The target is a PqqD family protein from Streptomyces, and the sequence used here may be a single domain of it. The site lies mostly on its beta strands, where hydrophobic side chains sit among charged ones. The binder is a nanobody of 123 residues, and both chains are numbered sequentially.

Target sequence: MTARYRRNDQIIDRVEPDGEYFLFNPITAKFNKLNRIAGLVWEVLGETHELDGLTDAVFKRVKGVDRSTLEADLRRLLDDMESRDLVVVDA

Starting nanobody: QVQLVESGGGLAKPGGSLRLSCVATGTILLLLLAGWYRQAPGKDRELVAEIDLGGPTNYADSVKGRFTISRDDAKNAVYLQMSDLKSEDTAVYYCNILALLLEGMNRRLPRYWGQGTRVTVSS

Backbone model:
């Protein structure tokens, strides 16, 4: 069984013309401004992904990092986003 | 149908004070982020001050200690108290908000800009 990641569907999002994402959780009243990499992950999670597929999708859109390093960074990022109620993990 | 009504700009002398006001009209559920930007002639628009939902503030280094942003959620308003004005504060000041809006059954987070209000600081 491999974990699957998806957006918390309660989140209201906005993307700016420069690609910056703002997220609002109307249940907790928490507002989040995403950095570039977190915004990319959020965008890709418009569809549910396992870590491997998410890493592949993000890897196509970044430069200057090897895939194994990116995957490790994304695992840490996803844990953070889950702790902030932005991402849901289904095992 | 949401409009930002800005006021309070004008001419000031160095060391003087002005208070900018920005009132959002129309049906807004909540102001999430509100702020003031400025653009001096020949320069890029820059953030001056912003205030998040719940009160956290952020200021450009050039205005810290001289300007104070505040909000009044009952009026859907944001204010910039400008004190100890300097000639380098001369610019057009733009109000900006990120709001929660209900449009039919959908919740949206639109961003609105004011038309700008001119502040001129000269002796």
């Amino acid at each position: 069984m491999t974990a699957r990641y998806r957006r918390n569907d309660q989140i209201i999002d906005r993307v700016e013309p420069d690609g910056e994402y703002f997220l609002f959780n109307p249940i907790t009243a928490k507002f989040n401004k995403l950095n570039r990499i977190a915004g990319l992950v959020w965008e890709v999670l418009g569809e549910t992904h396992e870590l491997d597929g998410l890493t592949d999708a993000v890897f196509k859109r970044v430069k200057g990092v090897d895939r194994s390093t990116l995957e490790a960074d994304l695992r840490r990022l996803l844990d953070d986003m889950e702790s902030r109620d932005l991402v849901v993990v289904d095992a | 149908q949401v409009q930002l009504v800005e006021s309070g700009g004008g001419l000031a002398k160095p060391g003087g004070s002005l208070r900018l006001s920005c009132v959002a009209t129309g049906t807004i559920l909540l102001l999430l982020l509100a702020g003031w930007y400025r653009q001096a002639p020949g320069k890029d628009r820059e953030l001056v001050a912003e205030i998040d939902l719940g009160g956290p503030t952020n200021y450009a280094d050039s205005v810290k200690g001289r300007f104070t942003i505040s909000r009044d959620d009952a009026k859907n308003a944001v204010y910039l108290q400008m004190s100890d004005l300097k000639s380098e504060d001369t610019a057009v000041y733009y109000c900006n908000i990120l709001a929660l809006l209900l449009e039919g059954m959908n919740r949206r987070l639109p961003r609105y800009w004011g038309q700008g209000t001119r502040v001129t600081v000269s002796s």

All structures and outcomes here are computational, coming from a prediction of each complex rather than from any laboratory measurement.

In the starting model, the nanobody's CDR1 and CDR3 loops cover a patch formed by the target's Ile12, Phe22, Phe24 and Phe31. Nearby, CDR2 meets the target's Lys33, and CDR3 meets Asp13, Arg14 and Glu16. Mutations are always in the nanobody, and each variant is built on and compared with the best design so far, called the parent.

The first variant has tyrosine in place of Leu32, a CDR1 residue that rests against the target's Phe24 and Phe31. It comes out behind in the prediction, and the parent stays. The model cannot place this variant on the target with confidence, so its contacts are unknown. A long, rigid ring may fit poorly where leucine sat.

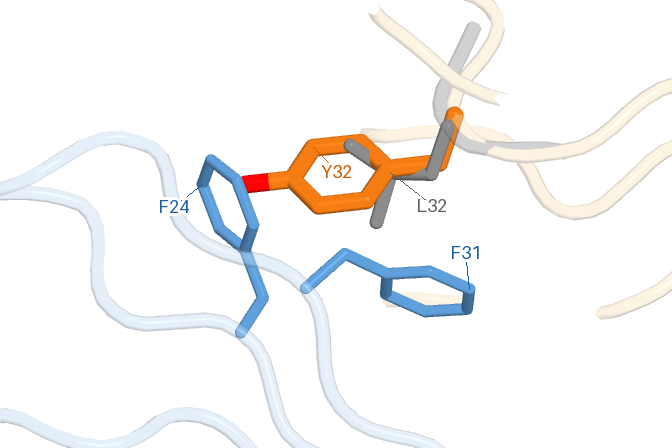
Tyrosine in place of Leu32, laid onto the parent's pose beside the target's Phe24 and Phe31, with the old side chain gray, the new one orange and target residues blue. In every panel, a dashed line is a polar contact in that particular model; only those that persist from model to model count as bonds in the text.

In CDR3, glutamate is tried in place of Pro110, which only grazes the target's Arg14. The prediction puts this variant ahead, and it becomes the parent. Glu110 forms a salt bridge with Arg14, so the likely gain is a negative partner for a positive charge that proline could not complement.

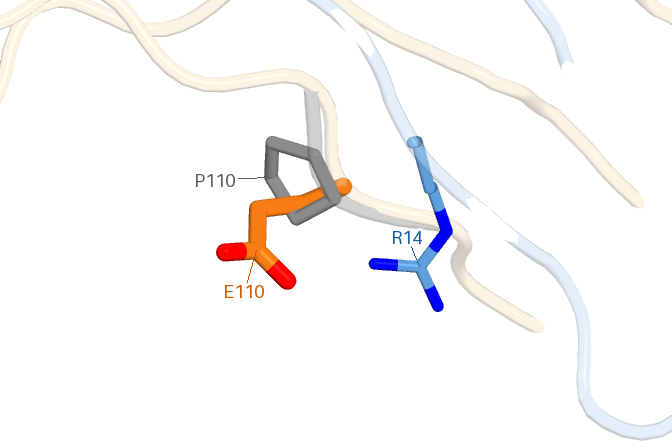
Glutamate in place of Pro110, with the target's Arg14.

Asp52 in CDR2 forms a salt bridge with the target's Lys33. With glutamate in its place, the variant comes out ahead and is carried forward. Glu52 gives up the salt bridge and lies against Phe31, while the binder's Leu109 loses contact with Phe24. The extra methylene may help cover the Phe31 ring, and Lys33 still has a partner in the binder's Glu50.

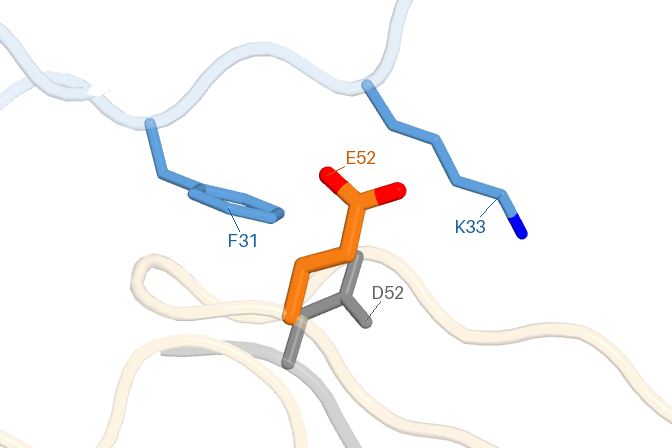
Glutamate in place of Asp52, with the target's Phe31 and Lys33.

The next mutation puts tryptophan in place of Leu109, a CDR3 residue that touches the target's Ile12, Asp13, Arg14 and Phe22 and makes a backbone hydrogen bond to Arg14. This variant falls far behind in the prediction and is dropped. Trp109 keeps the hydrogen bond and reaches Phe24 and Phe31, but leaves Asp13. The binder also loses the Glu110 salt bridge, the contact of Arg107 with Ile12, and the packing of Arg111 against Glu16. The bulky ring probably displaces the surrounding loop.

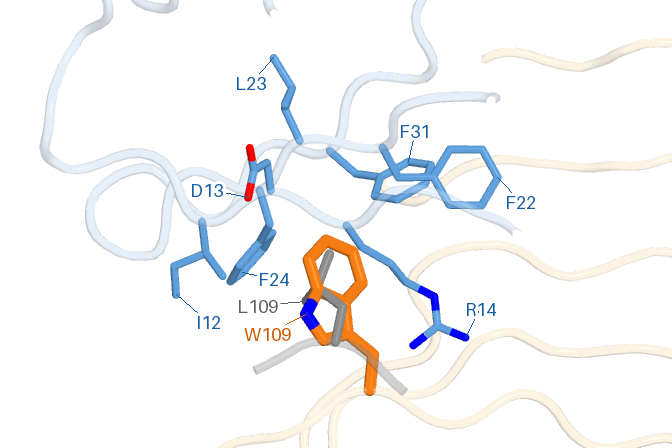
Tryptophan in place of Leu109, with target residues including Ile12, Arg14, Phe22, Phe24 and Phe31.

Leu98, also in CDR3, sits against the target's Phe22 and Phe31. Tyrosine in its place comes out far behind, leaving the parent unchanged. Tyr98 keeps both contacts, reaches Arg14 and forms a hydrogen bond to Glu16. However, the binder's Leu33 loses Phe22, Glu52 loses Phe31, and Leu109 moves from Ile12 to Phe31. The new hydrogen bond apparently does not make up for the disturbed packing.

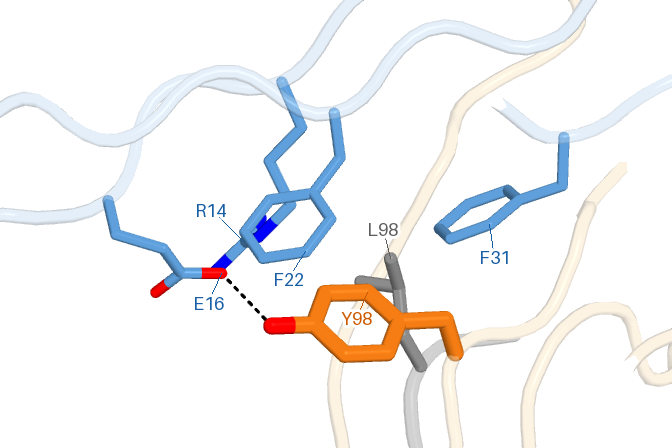
Tyrosine in place of Leu98, with the target's Arg14, Glu16, Phe22 and Phe31.

Two CDR1 mutations come together: isoleucine in place of Leu30, which touches the target's Phe24, and valine in place of Leu33, which touches Phe22 and Phe31. The prediction places the pair far behind, and neither is kept. Ile30 has no stable contact with the target, and Val33 retains only Phe31. Both side chains branch closer to the backbone than leucine and may lack its reach, though their separate effects are unknown.

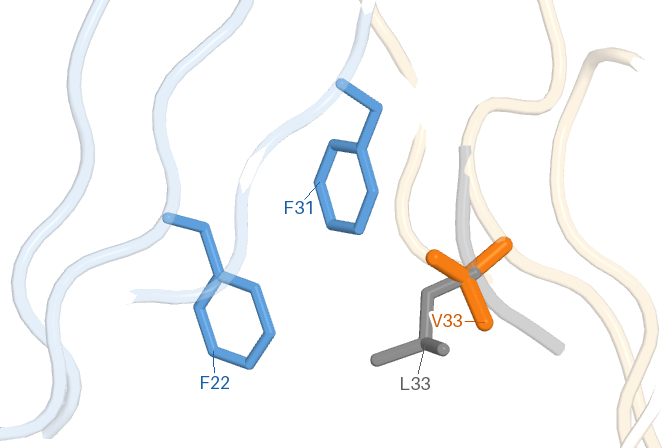
Valine in place of Leu33, with the target's Phe22 and Phe31.

Another variant combines proline in place of Leu32, which lies on the target's Phe24 and Phe31, with glutamate in place of Arg108, a CDR3 residue at the fringe of Ile12. It comes out behind and is set aside. Both positions keep their contacts, but the surroundings shift. The binder's Leu53 gains Phe24 and Ala29, and Leu100 gains Ile12, while Leu33 loses Phe22, Leu109 loses Asp13, and Arg111 no longer packs against Glu16. This variant alone cannot show which mutation is responsible.

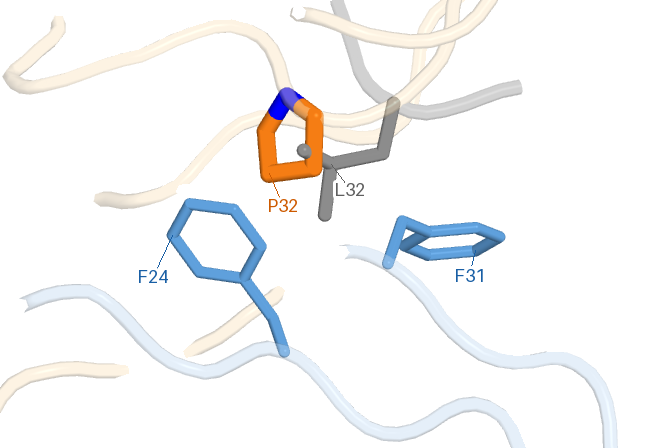
Proline in place of Leu32, with the target's Phe24 and Phe31.

Alanine is then tried in place of Glu50, the CDR2 residue paired with the target's Lys33. The parent stays, as the variant comes out behind in the prediction. Ala50 makes no lasting contact with the target. With Glu52 turned toward Phe31, the mutation removes the remaining salt bridge to Lys33, which probably accounts for the loss.

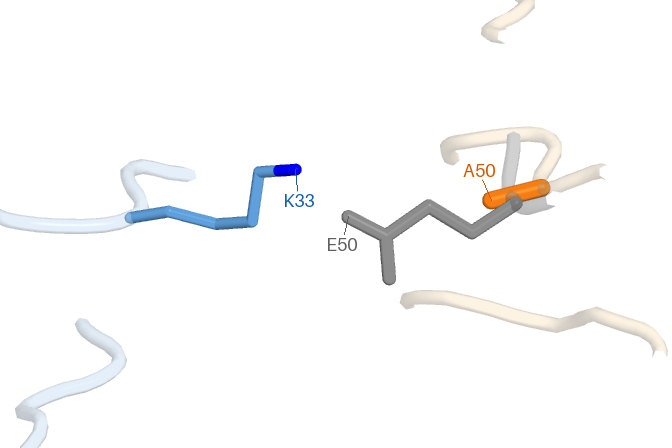
Alanine in place of Glu50, with the target's Lys33.

Leu101 in CDR3 has no consistent contact with the target. Isoleucine in its place comes out ahead, giving a new parent. Ile101 also stays clear of the target, but the binder's Leu109 regains Phe24. An indirect effect on the shape of the loop is possible, although the contacts do not establish it.

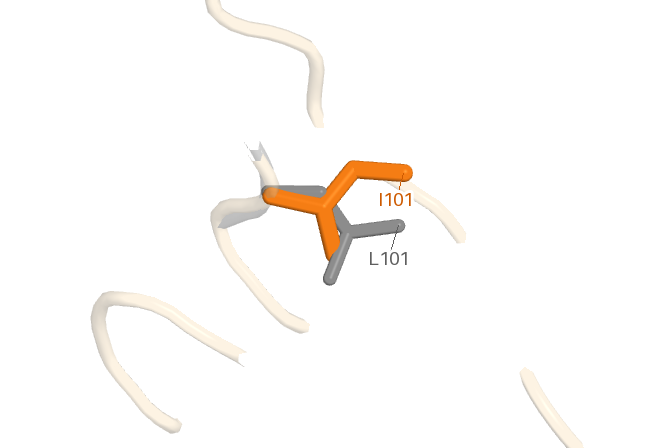
Isoleucine in place of Leu101, with no target residue close enough to be drawn.

On this parent, proline is tested alone in place of Leu32, which still touches the target's Phe24 and Phe31. The variant trails in the prediction and is not kept. Pro32 touches both rings, and Leu53 and Leu100 gain contacts, but Leu33 loses Phe22 and Leu109 loses Asp13 and Phe22. Proline is therefore unfavorable even without the mutation at 108, perhaps because its compact ring changes how CDR1 sits on the patch.

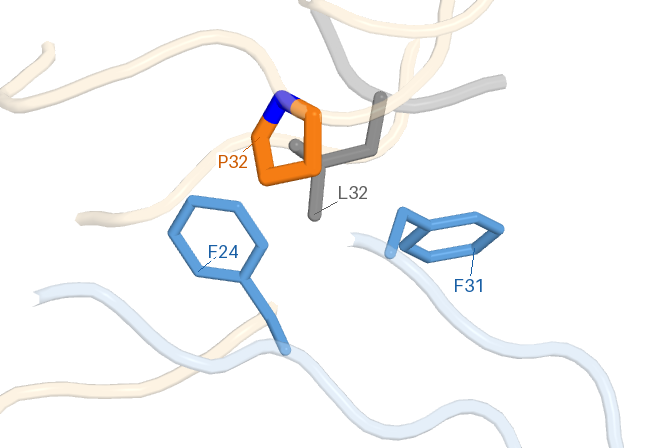
Proline in place of Leu32 as a single mutation, with the target's Phe24 and Phe31.

The following variant has phenylalanine in place of Leu98, which contacts the target's Phe22 and Phe31. It lands far behind in the prediction and is discarded. Phe98 adds a contact with Arg14, but Leu33 and Leu109 lose Phe22, and Glu52 loses Phe31. Since phenylalanine and tyrosine fare alike, the difficulty seems to be the size of the ring rather than the hydroxyl.

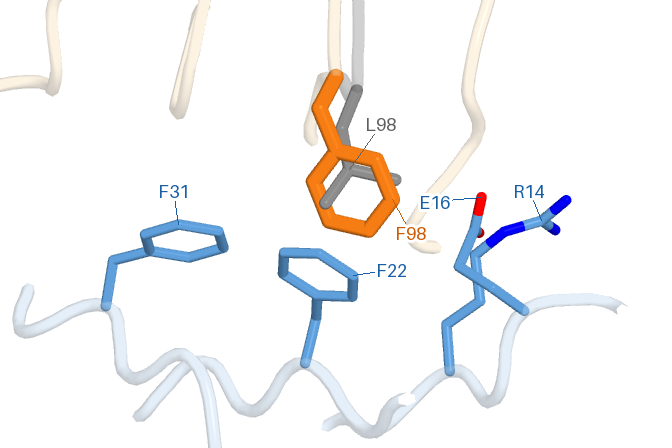
Phenylalanine in place of Leu98, with the target's Arg14, Glu16, Phe22 and Phe31.

Phenylalanine is also tried in place of Leu109, which now touches the target's Ile12, Asp13, Arg14, Phe22 and Phe24. This variant comes out far behind, and the parent stands. Phe109 keeps the backbone hydrogen bond to Arg14 and most of the packing, but loses Asp13. As with tryptophan, Leu98 comes against Arg14, the Glu110 salt bridge breaks, and Arg111 stops packing against Glu16. An aromatic ring here appears to cost its neighbors their positions.

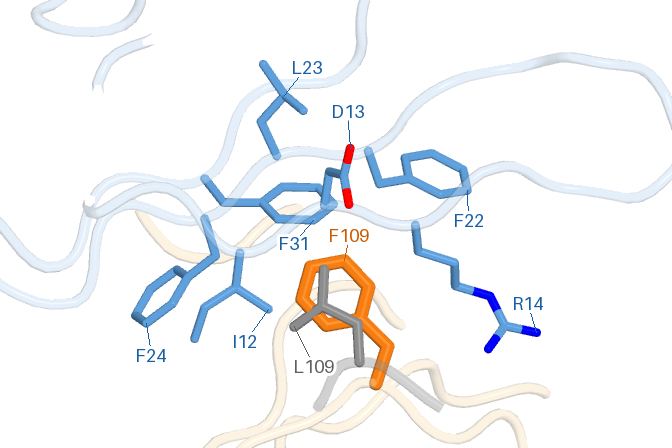
Phenylalanine in place of Leu109, with target residues including Ile12, Asp13, Arg14, Phe22 and Phe24.

Back in CDR1, phenylalanine goes in place of Leu32, next to the target's Phe24 and Phe31. The prediction puts it behind, so leucine stays. Phe32 touches both rings, yet Leu33 and Glu52 lose Phe31, and Leu109 loses Asp13. Together with tyrosine and proline, this suggests that the position depends on leucine's particular shape.

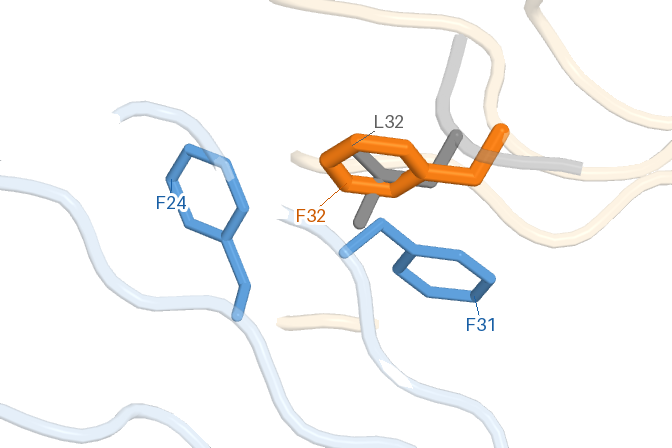
Phenylalanine in place of Leu32, with the target's Phe24 and Phe31.

A double mutation in CDR3 puts arginine in place of Glu103, which lies clear of the target, and phenylalanine in place of Arg111. Arg111 packs against the target's Glu16 and forms a salt bridge with it, but is also close to the like charge of Arg14. The variant comes out ahead in the prediction, and both mutations enter the parent. Arg103 makes no stable contact, whereas Phe111 lies against Glu16 and Phe22, and Leu109 loses Phe22. Relieving the repulsion and adding ring packing may outweigh the lost salt bridge, but neither mutation is tested alone.

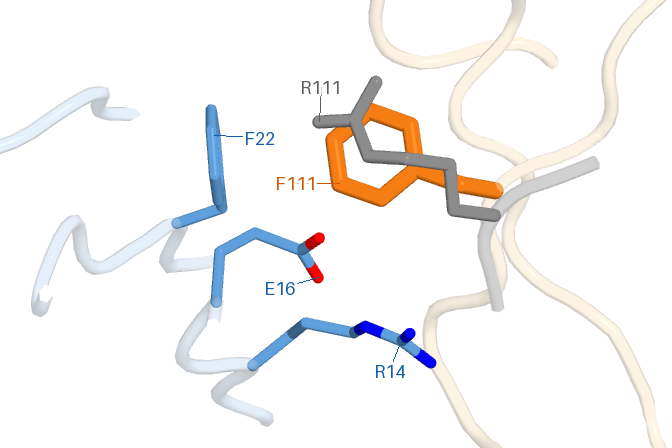
Phenylalanine in place of Arg111, with the target's Arg14, Glu16 and Phe22.

Proline in place of Leu32 is tested on the new parent, where the leucine again touches the target's Phe24 and Phe31. It comes out behind and is dropped. Pro32 now reaches only Phe24. Leu53 gains Phe24, Leu100 gains Ile12 and Leu33 loses Phe22, a shift seen with every proline variant, which suggests that proline itself causes it.

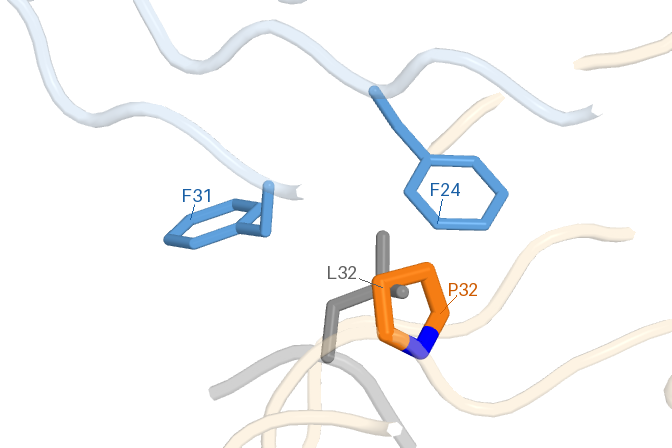
Proline in place of Leu32 on the updated parent, with the target's Phe24 and Phe31.

Met105 in CDR3 makes no persistent contact with the target. With glycine in its place, the variant comes out about level in the prediction, and the parent is retained. Gly105 likewise stays off the target, so the side chain at this position seems to contribute little.

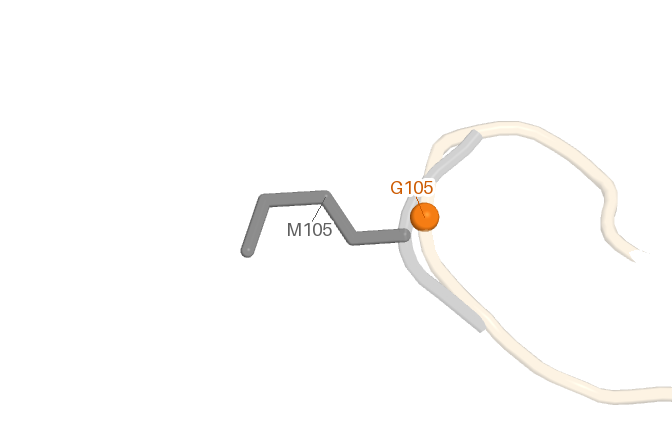
Glycine in place of Met105, with no target residue close enough to be drawn.

The best design overall carries glutamate in place of Asp52, isoleucine in place of Leu101, arginine in place of Glu103, glutamate in place of Pro110 and phenylalanine in place of Arg111. It comes out far ahead of the starting nanobody in the prediction, and its interface is modelled with confidence.

Final nanobody: QVQLVESGGGLAKPGGSLRLSCVATGTILLLLLAGWYRQAPGKDRELVAEIELGGPTNYADSVKGRFTISRDDAKNAVYLQMSDLKSEDTAVYYCNILALILRGMNRRLEFYWGQGTRVTVSS

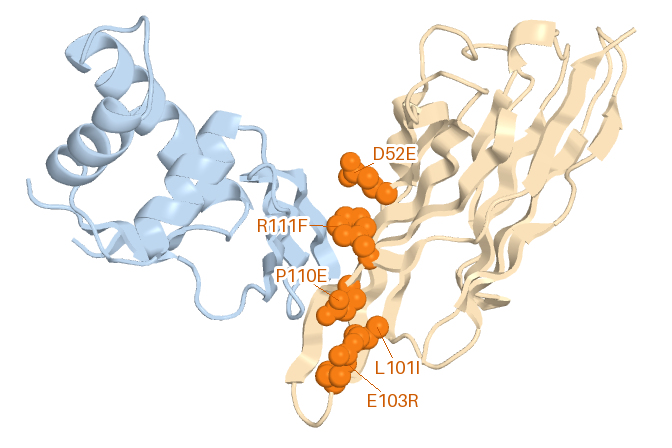
The whole final complex, with the target pale blue, the binder pale orange and the side chains that differ from the start as orange spheres.

Against this target, the predictions favor a core of leucines over Ile12, Phe22, Phe24 and Phe31, supplied by binder positions 30, 32, 33, 98, 100 and 109. Leu109 also makes a backbone hydrogen bond to the target's Arg14, and Arg107 lies against Ile12 and Pro26. Around that core, they favor glutamate at 50 to pair with Lys33, at 110 to pair with Arg14, and at 52 to cover Phe31. Phenylalanine at 111, beside Glu16 and Phe22, is favored in combination with Arg103, and isoleucine is preferred at 101 although it does not touch the target. The predictions disfavor aromatic rings at 32, 98 and 109, proline at 32, isoleucine at 30 together with valine at 33, and removal of the acid at 50. New contacts made by a larger side chain in the core do not help when they come at the expense of those around it.